The binder covered a largely hydrophobic surface of β-strands and adjoining loops on the ATP synthase epsilon chain from Anaerofustis. Methionine, leucine, isoleucine, valine and proline side chains made up much of this surface, accompanied by serine, threonine and glutamate residues.

Target sequence: MNDQNLHLEIATPTRTFYNDEVEKFTFKATTGEMTILKNHVPIMTLADLGIMHITDLKGNKREATLFGGSVLVENNKILIVTDDALWPEEIDIRRAEEAKRRAEEKLHATKYNRREFVQAEHKLRKALVRIDLANTYEGISRHKKY

Starting minibinder, 68 residues: DDEELSEELEEEAEELARRLRRKFRGEPDPEEVIEELRRHLRGLPPGGKRERYMYIHRFIRYYFEEER

A model of the two together, with the target as the first chain:
Amino acid sequence: MNDQNLHLEIATPTRTFYNDEVEKFTFKATTGEMTILKNHVPIMTLADLGIMHITDLKGNKREATLFGGSVLVENNKILIVTDDALWPEEIDIRRAEEAKRRAEEKLHATKYNRREFVQAEHKLRKALVRIDLANTYEGISRHKKY
Amino acid sequence: DDEELSEELEEEAEELARRLRRKFRGEPDPEEVIEELRRHLRGLPPGGKRERYMYIHRFIRYYFEEER
């Protein structure tokens, strides 16, 4: 049917985060975890907070945070536009742990203010995902800081 | 060299999303919505790649977020 390889492009306001052919792409959509392979049907959705997984045509696997964004899949092309995506080596785990503590404090302080509570909960979820990914690649991130 | 979407184009993306959501009430067929988006993108003046991506981004956000 379509002979083109699956192509993944991930754009942020400041850079092209990824732009290449891939075997497989997995991310957390607001509707649940999704895996996109060659000849996937057209879809339009939003990305939730999570870790995305990229498998290139050589079988190499990479992981990165994907914190929201718009996702369009059609004709063997995946376009993701997001404000926030990071490779594991870009994560400062100490700062992510500080962000976690600050978010936890704010959740306690804003327990009775729904808007501020939701904002703090969102920041906590981001910190937790960043810590989770950084810990998976602990040796790389930790040694770069010293 | 960040190509931010102009206010005019942002309003157009929002308006398109609102119109298509009304047209396809309930559970729309994704292929039909994407085809309409594609048709509108073809009618826009030539622009940069990032401008088109931001248009698509704004459209998709407005399409889903106004349902909450």

In the starting design, binder helix 2 lay against target P42, I43, M44 and L72 and formed a salt bridge with E74. Helix 3 stretched from target E9 across L79, V81 and S70 to M44 and L46. Binding was never measured, and all structures and outcomes described here came from computational prediction. Each design carried one or two replacements chosen by a script and was compared with the incumbent, the best design up to that point. Replacements always refer to the binder.

## Design 1: I56N

With I56N, in helix 3, the design was predicted to bind far more weakly than the starting sequence. The isoleucine had rested against target L72, whereas the asparagine variant could not be placed reliably on the target. A polar amide was probably a poor partner for the leucine side chain.

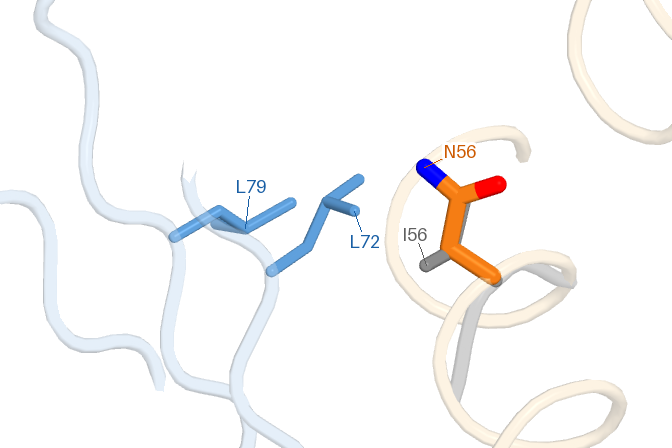
Binder replacement I56N beside target L72 and L79, with the old side chain in gray, the new one in orange and target residues in blue. Throughout, dashed lines are the polar contacts of just the one model drawn; a bond that most other predictions lack is treated as absent in the text.

## Design 2: F59L

The helix 3 replacement F59L was strongly disfavored by the calculation. F59 had contacted target M44, and with leucine no dependable binding arrangement emerged. Since leucine is also hydrophobic, the result suggested a need for the size or flat face of the ring, which pairs well with methionine.

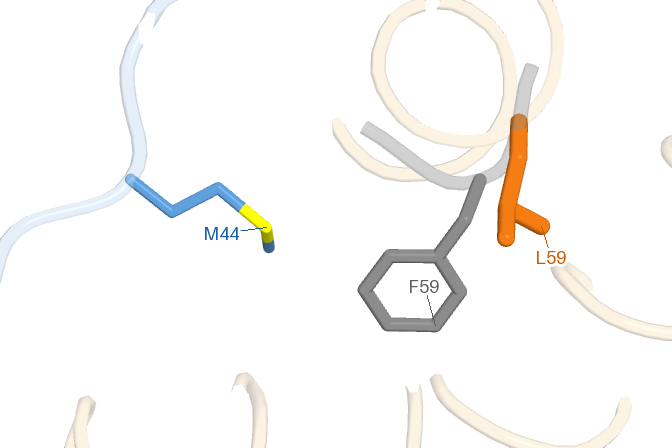
Binder replacement F59L with target M44.

## Design 3: M54F

Predicted affinity increased with M54F, also in helix 3. The methionine had only grazed target V81, while the phenylalanine lay against both V81 and P13, and binder I56 gained a contact with target L79. The rigid ring seemed to cover a nonpolar patch that the flexible methionine had left mostly unused. This design became the incumbent.

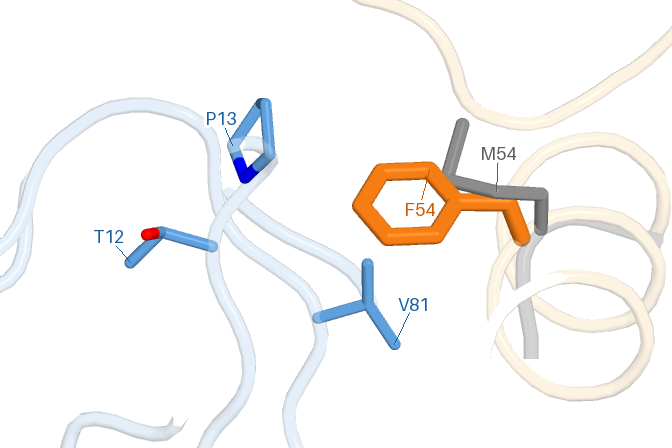
Binder replacement M54F with target T12, P13 and V81.

## Design 4: E31N and I34G

The design combining E31N and I34G in helix 2 was expected to be a much weaker binder and was set aside. E31 had touched target P42, and I34 had nestled among P42, I43, M44 and L72; the placement of the variant was uncertain. Glycine removes a hydrophobic side chain and tends to destabilize helices, which made I34G a plausible cause, but the two effects were not separated.

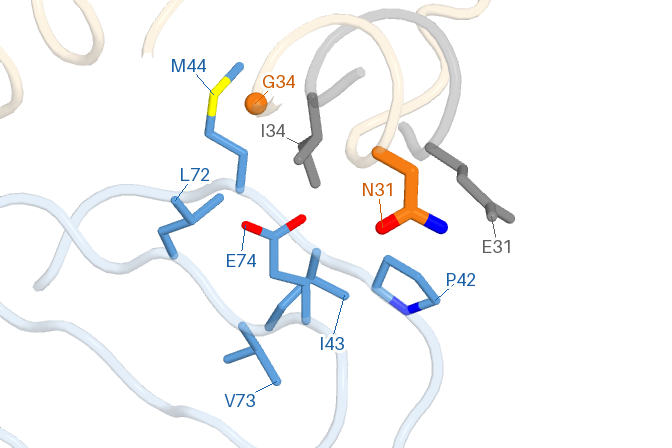
Binder replacements I34G and E31N with target P42, I43, M44 and L72 to E74.

## Design 5: D2S and V33A

Together, D2S near the amino terminus and V33A in helix 2 were inferior by the score, and neither was kept. D2 had brushed target P13, whereas serine made no lasting contact. Alanine at position 33 still reached target M44, as valine had. Thinner coverage of that methionine may have mattered, although these small contact changes did not clearly explain the result.

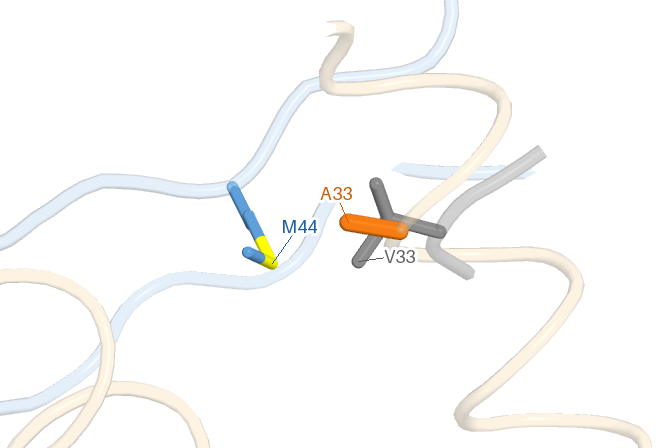
Binder replacement V33A with target M44.

## Design 6: K49V

K49V, in helix 3, sharply decreased predicted affinity. The lysine had formed a salt bridge with target E9, and the valine variant yielded no trustworthy model of the complex. A short, uncharged side chain cannot replace that ion pair, and the β-branching of valine may also have suited the helix less well. The incumbent kept K49.

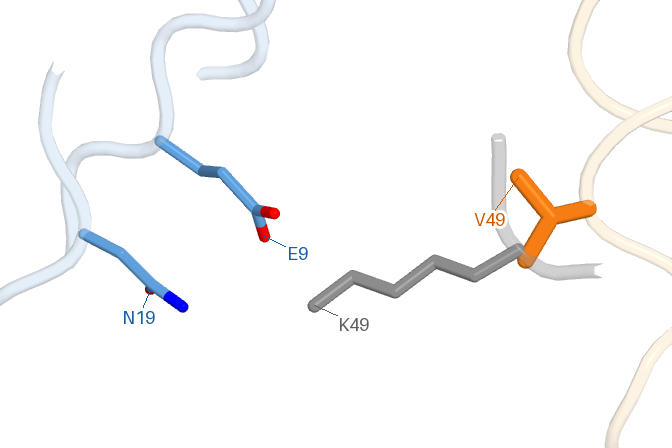
Binder replacement K49V with target E9 and N19, the variant superimposed on the pose of the earlier design.

## Design 7: Y53F and F54Q

The adjacent helix 3 replacements Y53F and F54Q gave a design predicted to bind more weakly, so the incumbent stood. Lacking the hydroxyl, F53 lost the hydrogen bond to target E9, but it still touched E9 and L79 and added A11 and V81. Q54 kept neither of the contacts that F54 had made with target P13 and V81. That loss was consistent with design 3, though either replacement could have contributed.

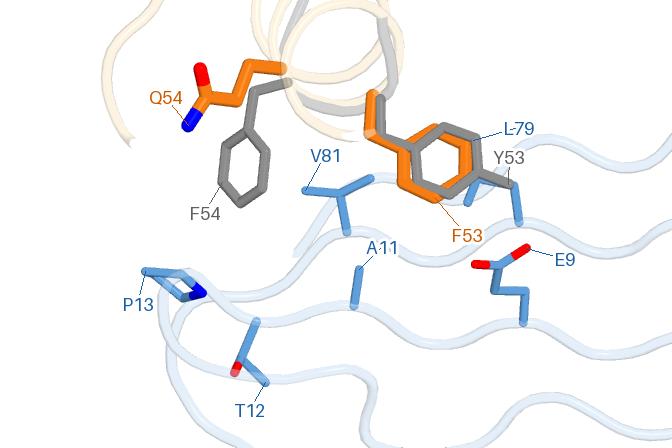
Binder replacements Y53F and F54Q with target E9, A11, P13, L79 and V81.

## Design 8: R38K

R38K, in helix 2, left predicted affinity essentially unchanged and was not adopted. Lysine preserved the salt bridge with target E74 and also lay against that residue, while binder E35 came near the like charge of E74. Either positively charged side chain appeared able to serve here.

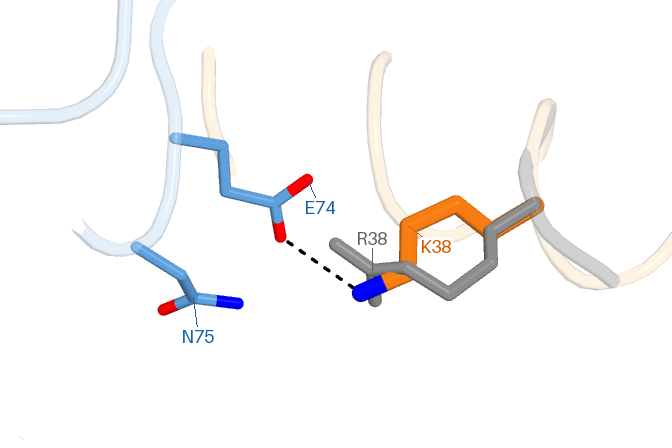
Binder replacement R38K with target E74 and N75.

## Design 9: F24H and P46F

The pairing of F24H in helix 1 with P46F in the loop before helix 3 was favored by the calculation. Neither position made a persistent contact with the target, before or after, so the contacts did not explain the gain. An effect on the binder's own fold was possible, and the credit could not be assigned to either replacement alone. Both joined M54F in the new incumbent.

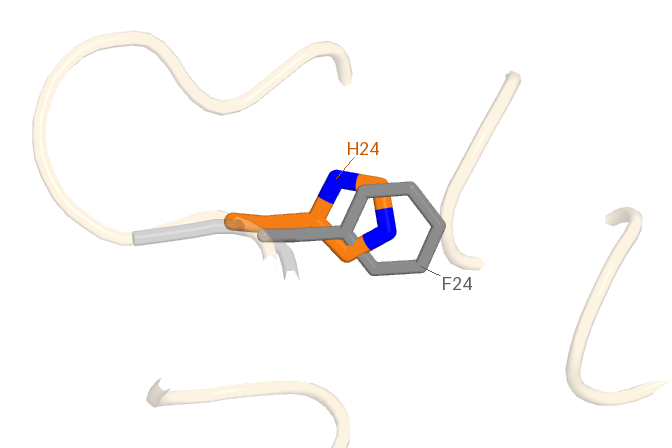
Binder replacement F24H, with no target residue near enough to be drawn.

## Design 10: D1S and F64V

With D1S at the amino terminus and F64V in helix 3, the design was level with the incumbent by the score. Neither aspartate nor serine at position 1 engaged the target. F64 had covered target M44, T45 and L46, whereas valine reached only L46, and binder I60 picked up a contact with target L72. A smaller hydrophobic residue seemed sufficient at position 64. Neither replacement was carried forward.

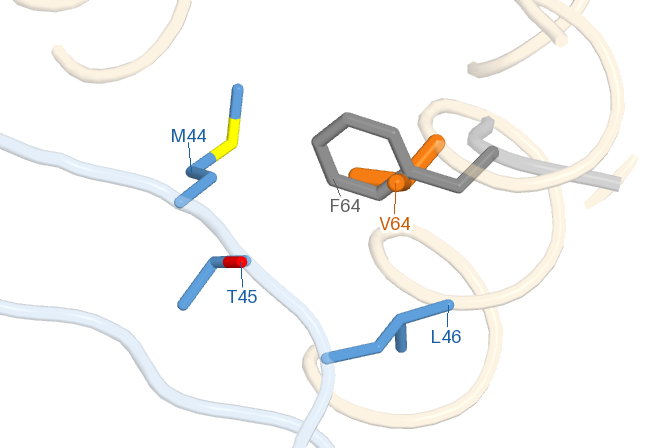
Binder replacement F64V with target M44, T45 and L46.

## Design 11: R38K and F64V

R38K and F64V in combination were neither favored nor disfavored by the calculation, and the incumbent remained. K38 again took over the salt bridge to target E74, with binder E35 close to that glutamate, and V64 retained only the contact with target L46. Two replacements tolerated in separate designs were thus also tolerated together.

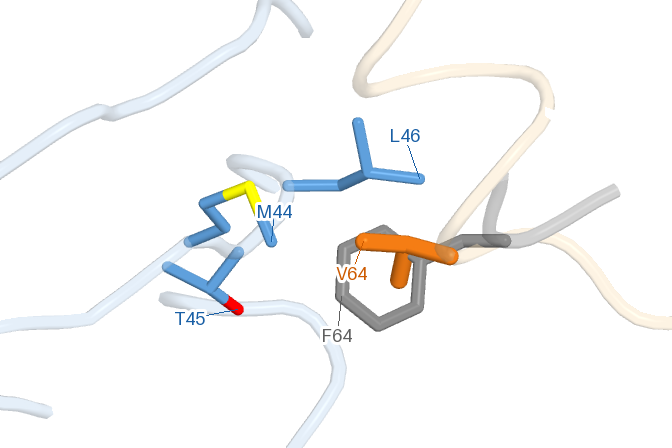
Binder replacement F64V beside target M44, T45 and L46.

## Design 12: E65L

The design with E65L, in the loop after helix 3, was predicted to bind about as tightly as the incumbent and was not retained. In the incumbent, E65 had no stable contact with the target, while leucine reached target L46. The added hydrophobic contact may have counted for little because it came from a potentially mobile chain end.

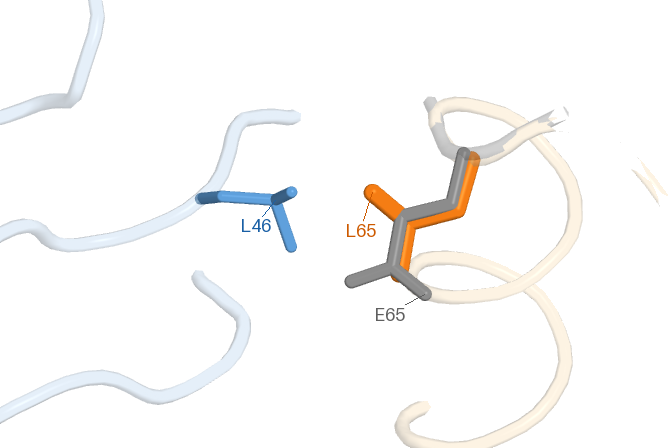
Binder replacement E65L with target L46.

## Design 13: Y53A

Predicted affinity hardly moved with Y53A in helix 3. The tyrosine had hydrogen-bonded to target E9 and lain against both E9 and L79, and alanine kept only the L79 contact. The ring and its hydrogen bond therefore appeared to contribute little on balance, which pointed toward F54Q as the likelier cause of the decline in design 7. The incumbent kept Y53.

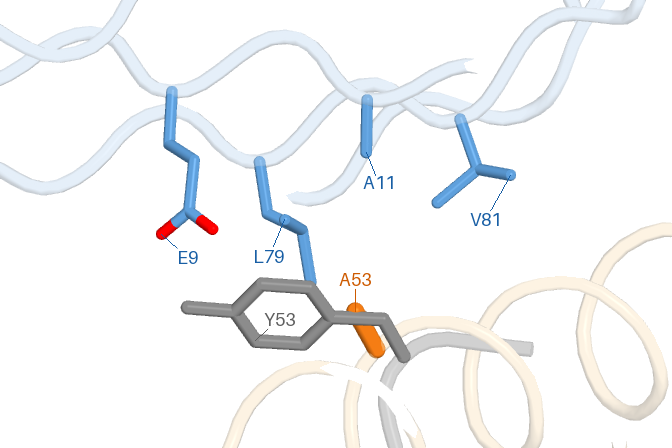
Binder replacement Y53A with target E9, A11, L79 and V81.

## Design 14: R50E and I60Q

Introducing R50E and I60Q into helix 3 made the design far inferior by the score, and it was dropped. R50 had donated hydrogen bonds to the backbone of target T12 and P13, whereas glutamate held no contact. Q60 kept the isoleucine's contacts with target M44 and S70 and added hydrogen bonds to the backbone of T45 and V71, while binder I56 lost target L79. The loss of the arginine's bonds, the cost of stripping water from a glutamine, or both could have outweighed the new hydrogen bonds.

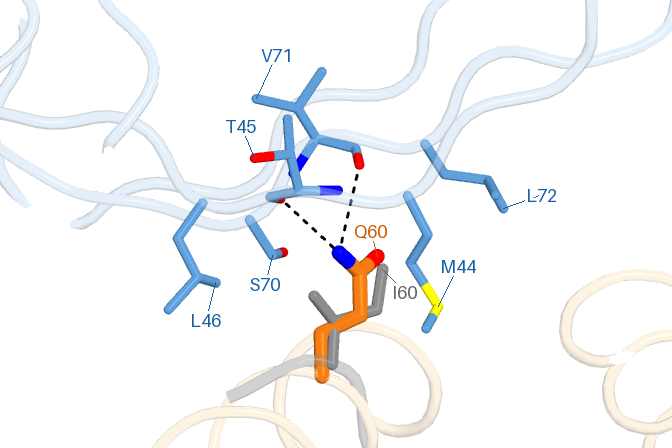
Binder replacement I60Q with target M44 to L46 and S70 to L72.

## Design 15: R38K

R38K alone, now in the incumbent from design 9, gave a design expected to be a comparable binder. Lysine once more leaned on target E74 and maintained the salt bridge, supporting the inference that the particular shape of arginine was unnecessary. R38 stayed in place.

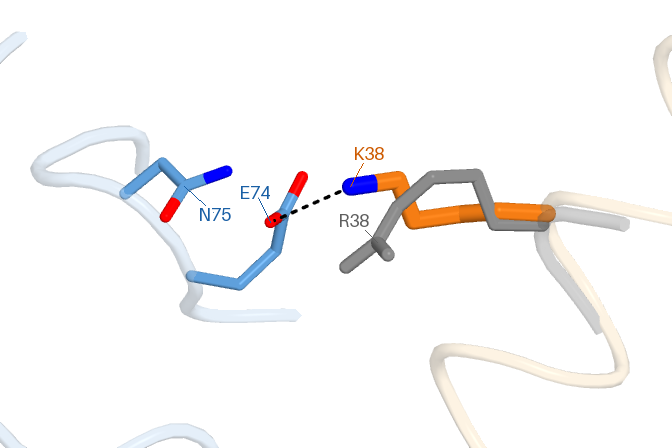
Binder replacement R38K beside target E74 and N75.

## Design 16: F54H and I56V

The calculation strongly disfavored F54H with I56V, both in helix 3, and the incumbent was unchanged. Histidine lost the phenylalanine's hold on target P13 and V81. Valine only skimmed target L72, where isoleucine had engaged both L72 and L79. Binder R50 also lost its hydrogen bond to the backbone of target P13, although binder H57 gained a backbone hydrogen bond to target S70. A more polar ring and a shorter aliphatic side chain probably eroded the hydrophobic contact, in unknown shares.

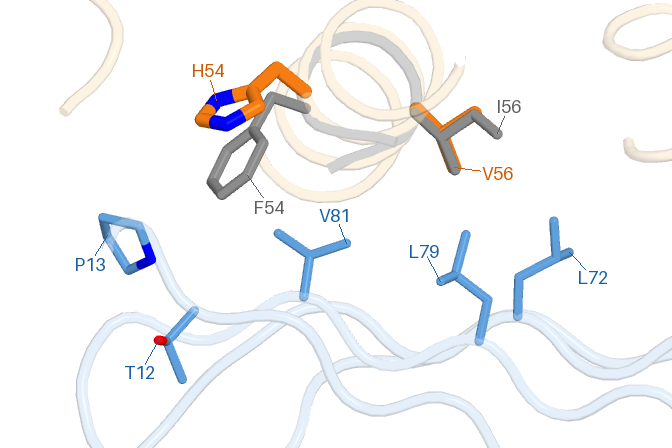
Binder replacements F54H and I56V with target T12, P13, L72, L79 and V81.

## Design 17: Y53E

Y53E produced no appreciable change in predicted affinity and was not taken forward. Glutamate kept the contact with target L79 but exchanged the hydrogen bond to target E9 for a close approach of like charges. As with alanine, the position appeared permissive, perhaps because solvent or the nearby binder K49 softened the repulsion.

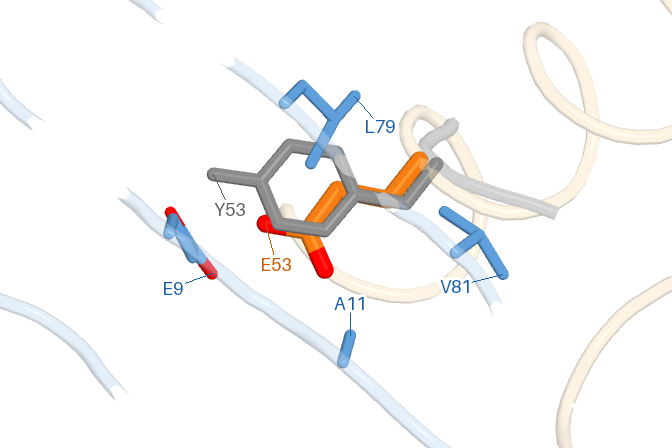
Binder replacement Y53E with target E9, A11, L79 and V81.

## Design 18: I60M and F64E

With I60M and F64E in helix 3, the design was predicted to bind much more weakly and was discarded. M60 retained target M44 and S70 and added T45, E64 kept L46 but lost M44 and T45, and binder I56 lost target L79. Valine at position 64 had given up the same contacts without penalty, so their loss alone was an unlikely explanation. A charge beside target L46 or a poorer fit of the unbranched methionine was more plausible, but neither was tested alone.

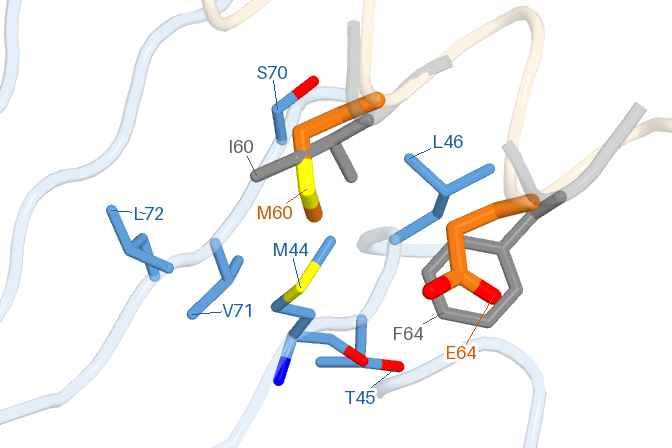
Binder replacements I60M and F64E with target M44 to L46 and S70 to L72.

## Final design and target preferences

Design 9 was the best overall, carrying F24H, P46F and M54F. It was far superior to the starting design by the score, and its interface was predicted with confidence.

Final sequence: DDEELSEELEEEAEELARRLRRKHRGEPDPEEVIEELRRHLRGLPFGGKRERYFYIHRFIRYYFEEER

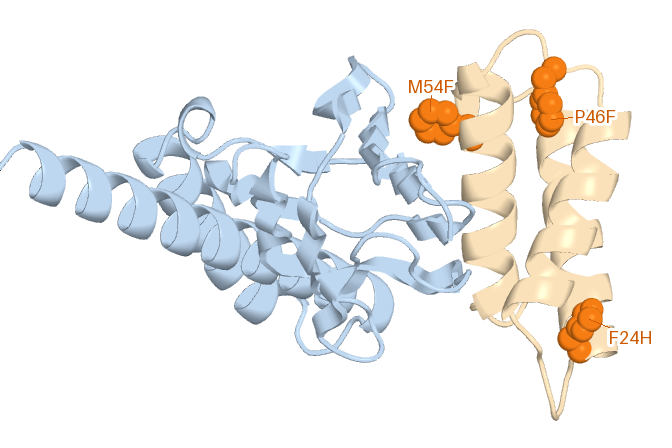
The whole final complex, with the target in pale blue, the binder in pale orange and side chains that differ from the start as orange spheres.

The predictions favored substantial hydrophobic side chains along binder helix 3: phenylalanine at 54 over target P13 and V81, isoleucine at 56 against L72 and L79, and phenylalanine at 59 on M44. Binder V33, I34 and I60 extended this coverage around target M44, although the evidence for them came only from paired replacements. Binder H57, at target S70 and V81, and binder Y63, at target M44, were never varied. Away from the interface, binder H24 and F46 were favored as a pair for reasons that remained unclear.

Among the polar contacts, the predictions favored keeping binder K49 opposite target E9 and, less certainly, binder R50 at the backbone of target T12 and P13. Arginine and lysine served about equally at binder position 38, opposite target E74. Binder position 53 accepted alanine or glutamate, 64 accepted valine and 65 accepted leucine, all without gain. The calculation disfavored asparagine at 56, leucine at 59 and valine at 49 individually. It also disfavored paired changes that shortened the side chain at 33, 34 or 56, put a polar residue at 54, replaced I60, or introduced glutamate at 50 or 64.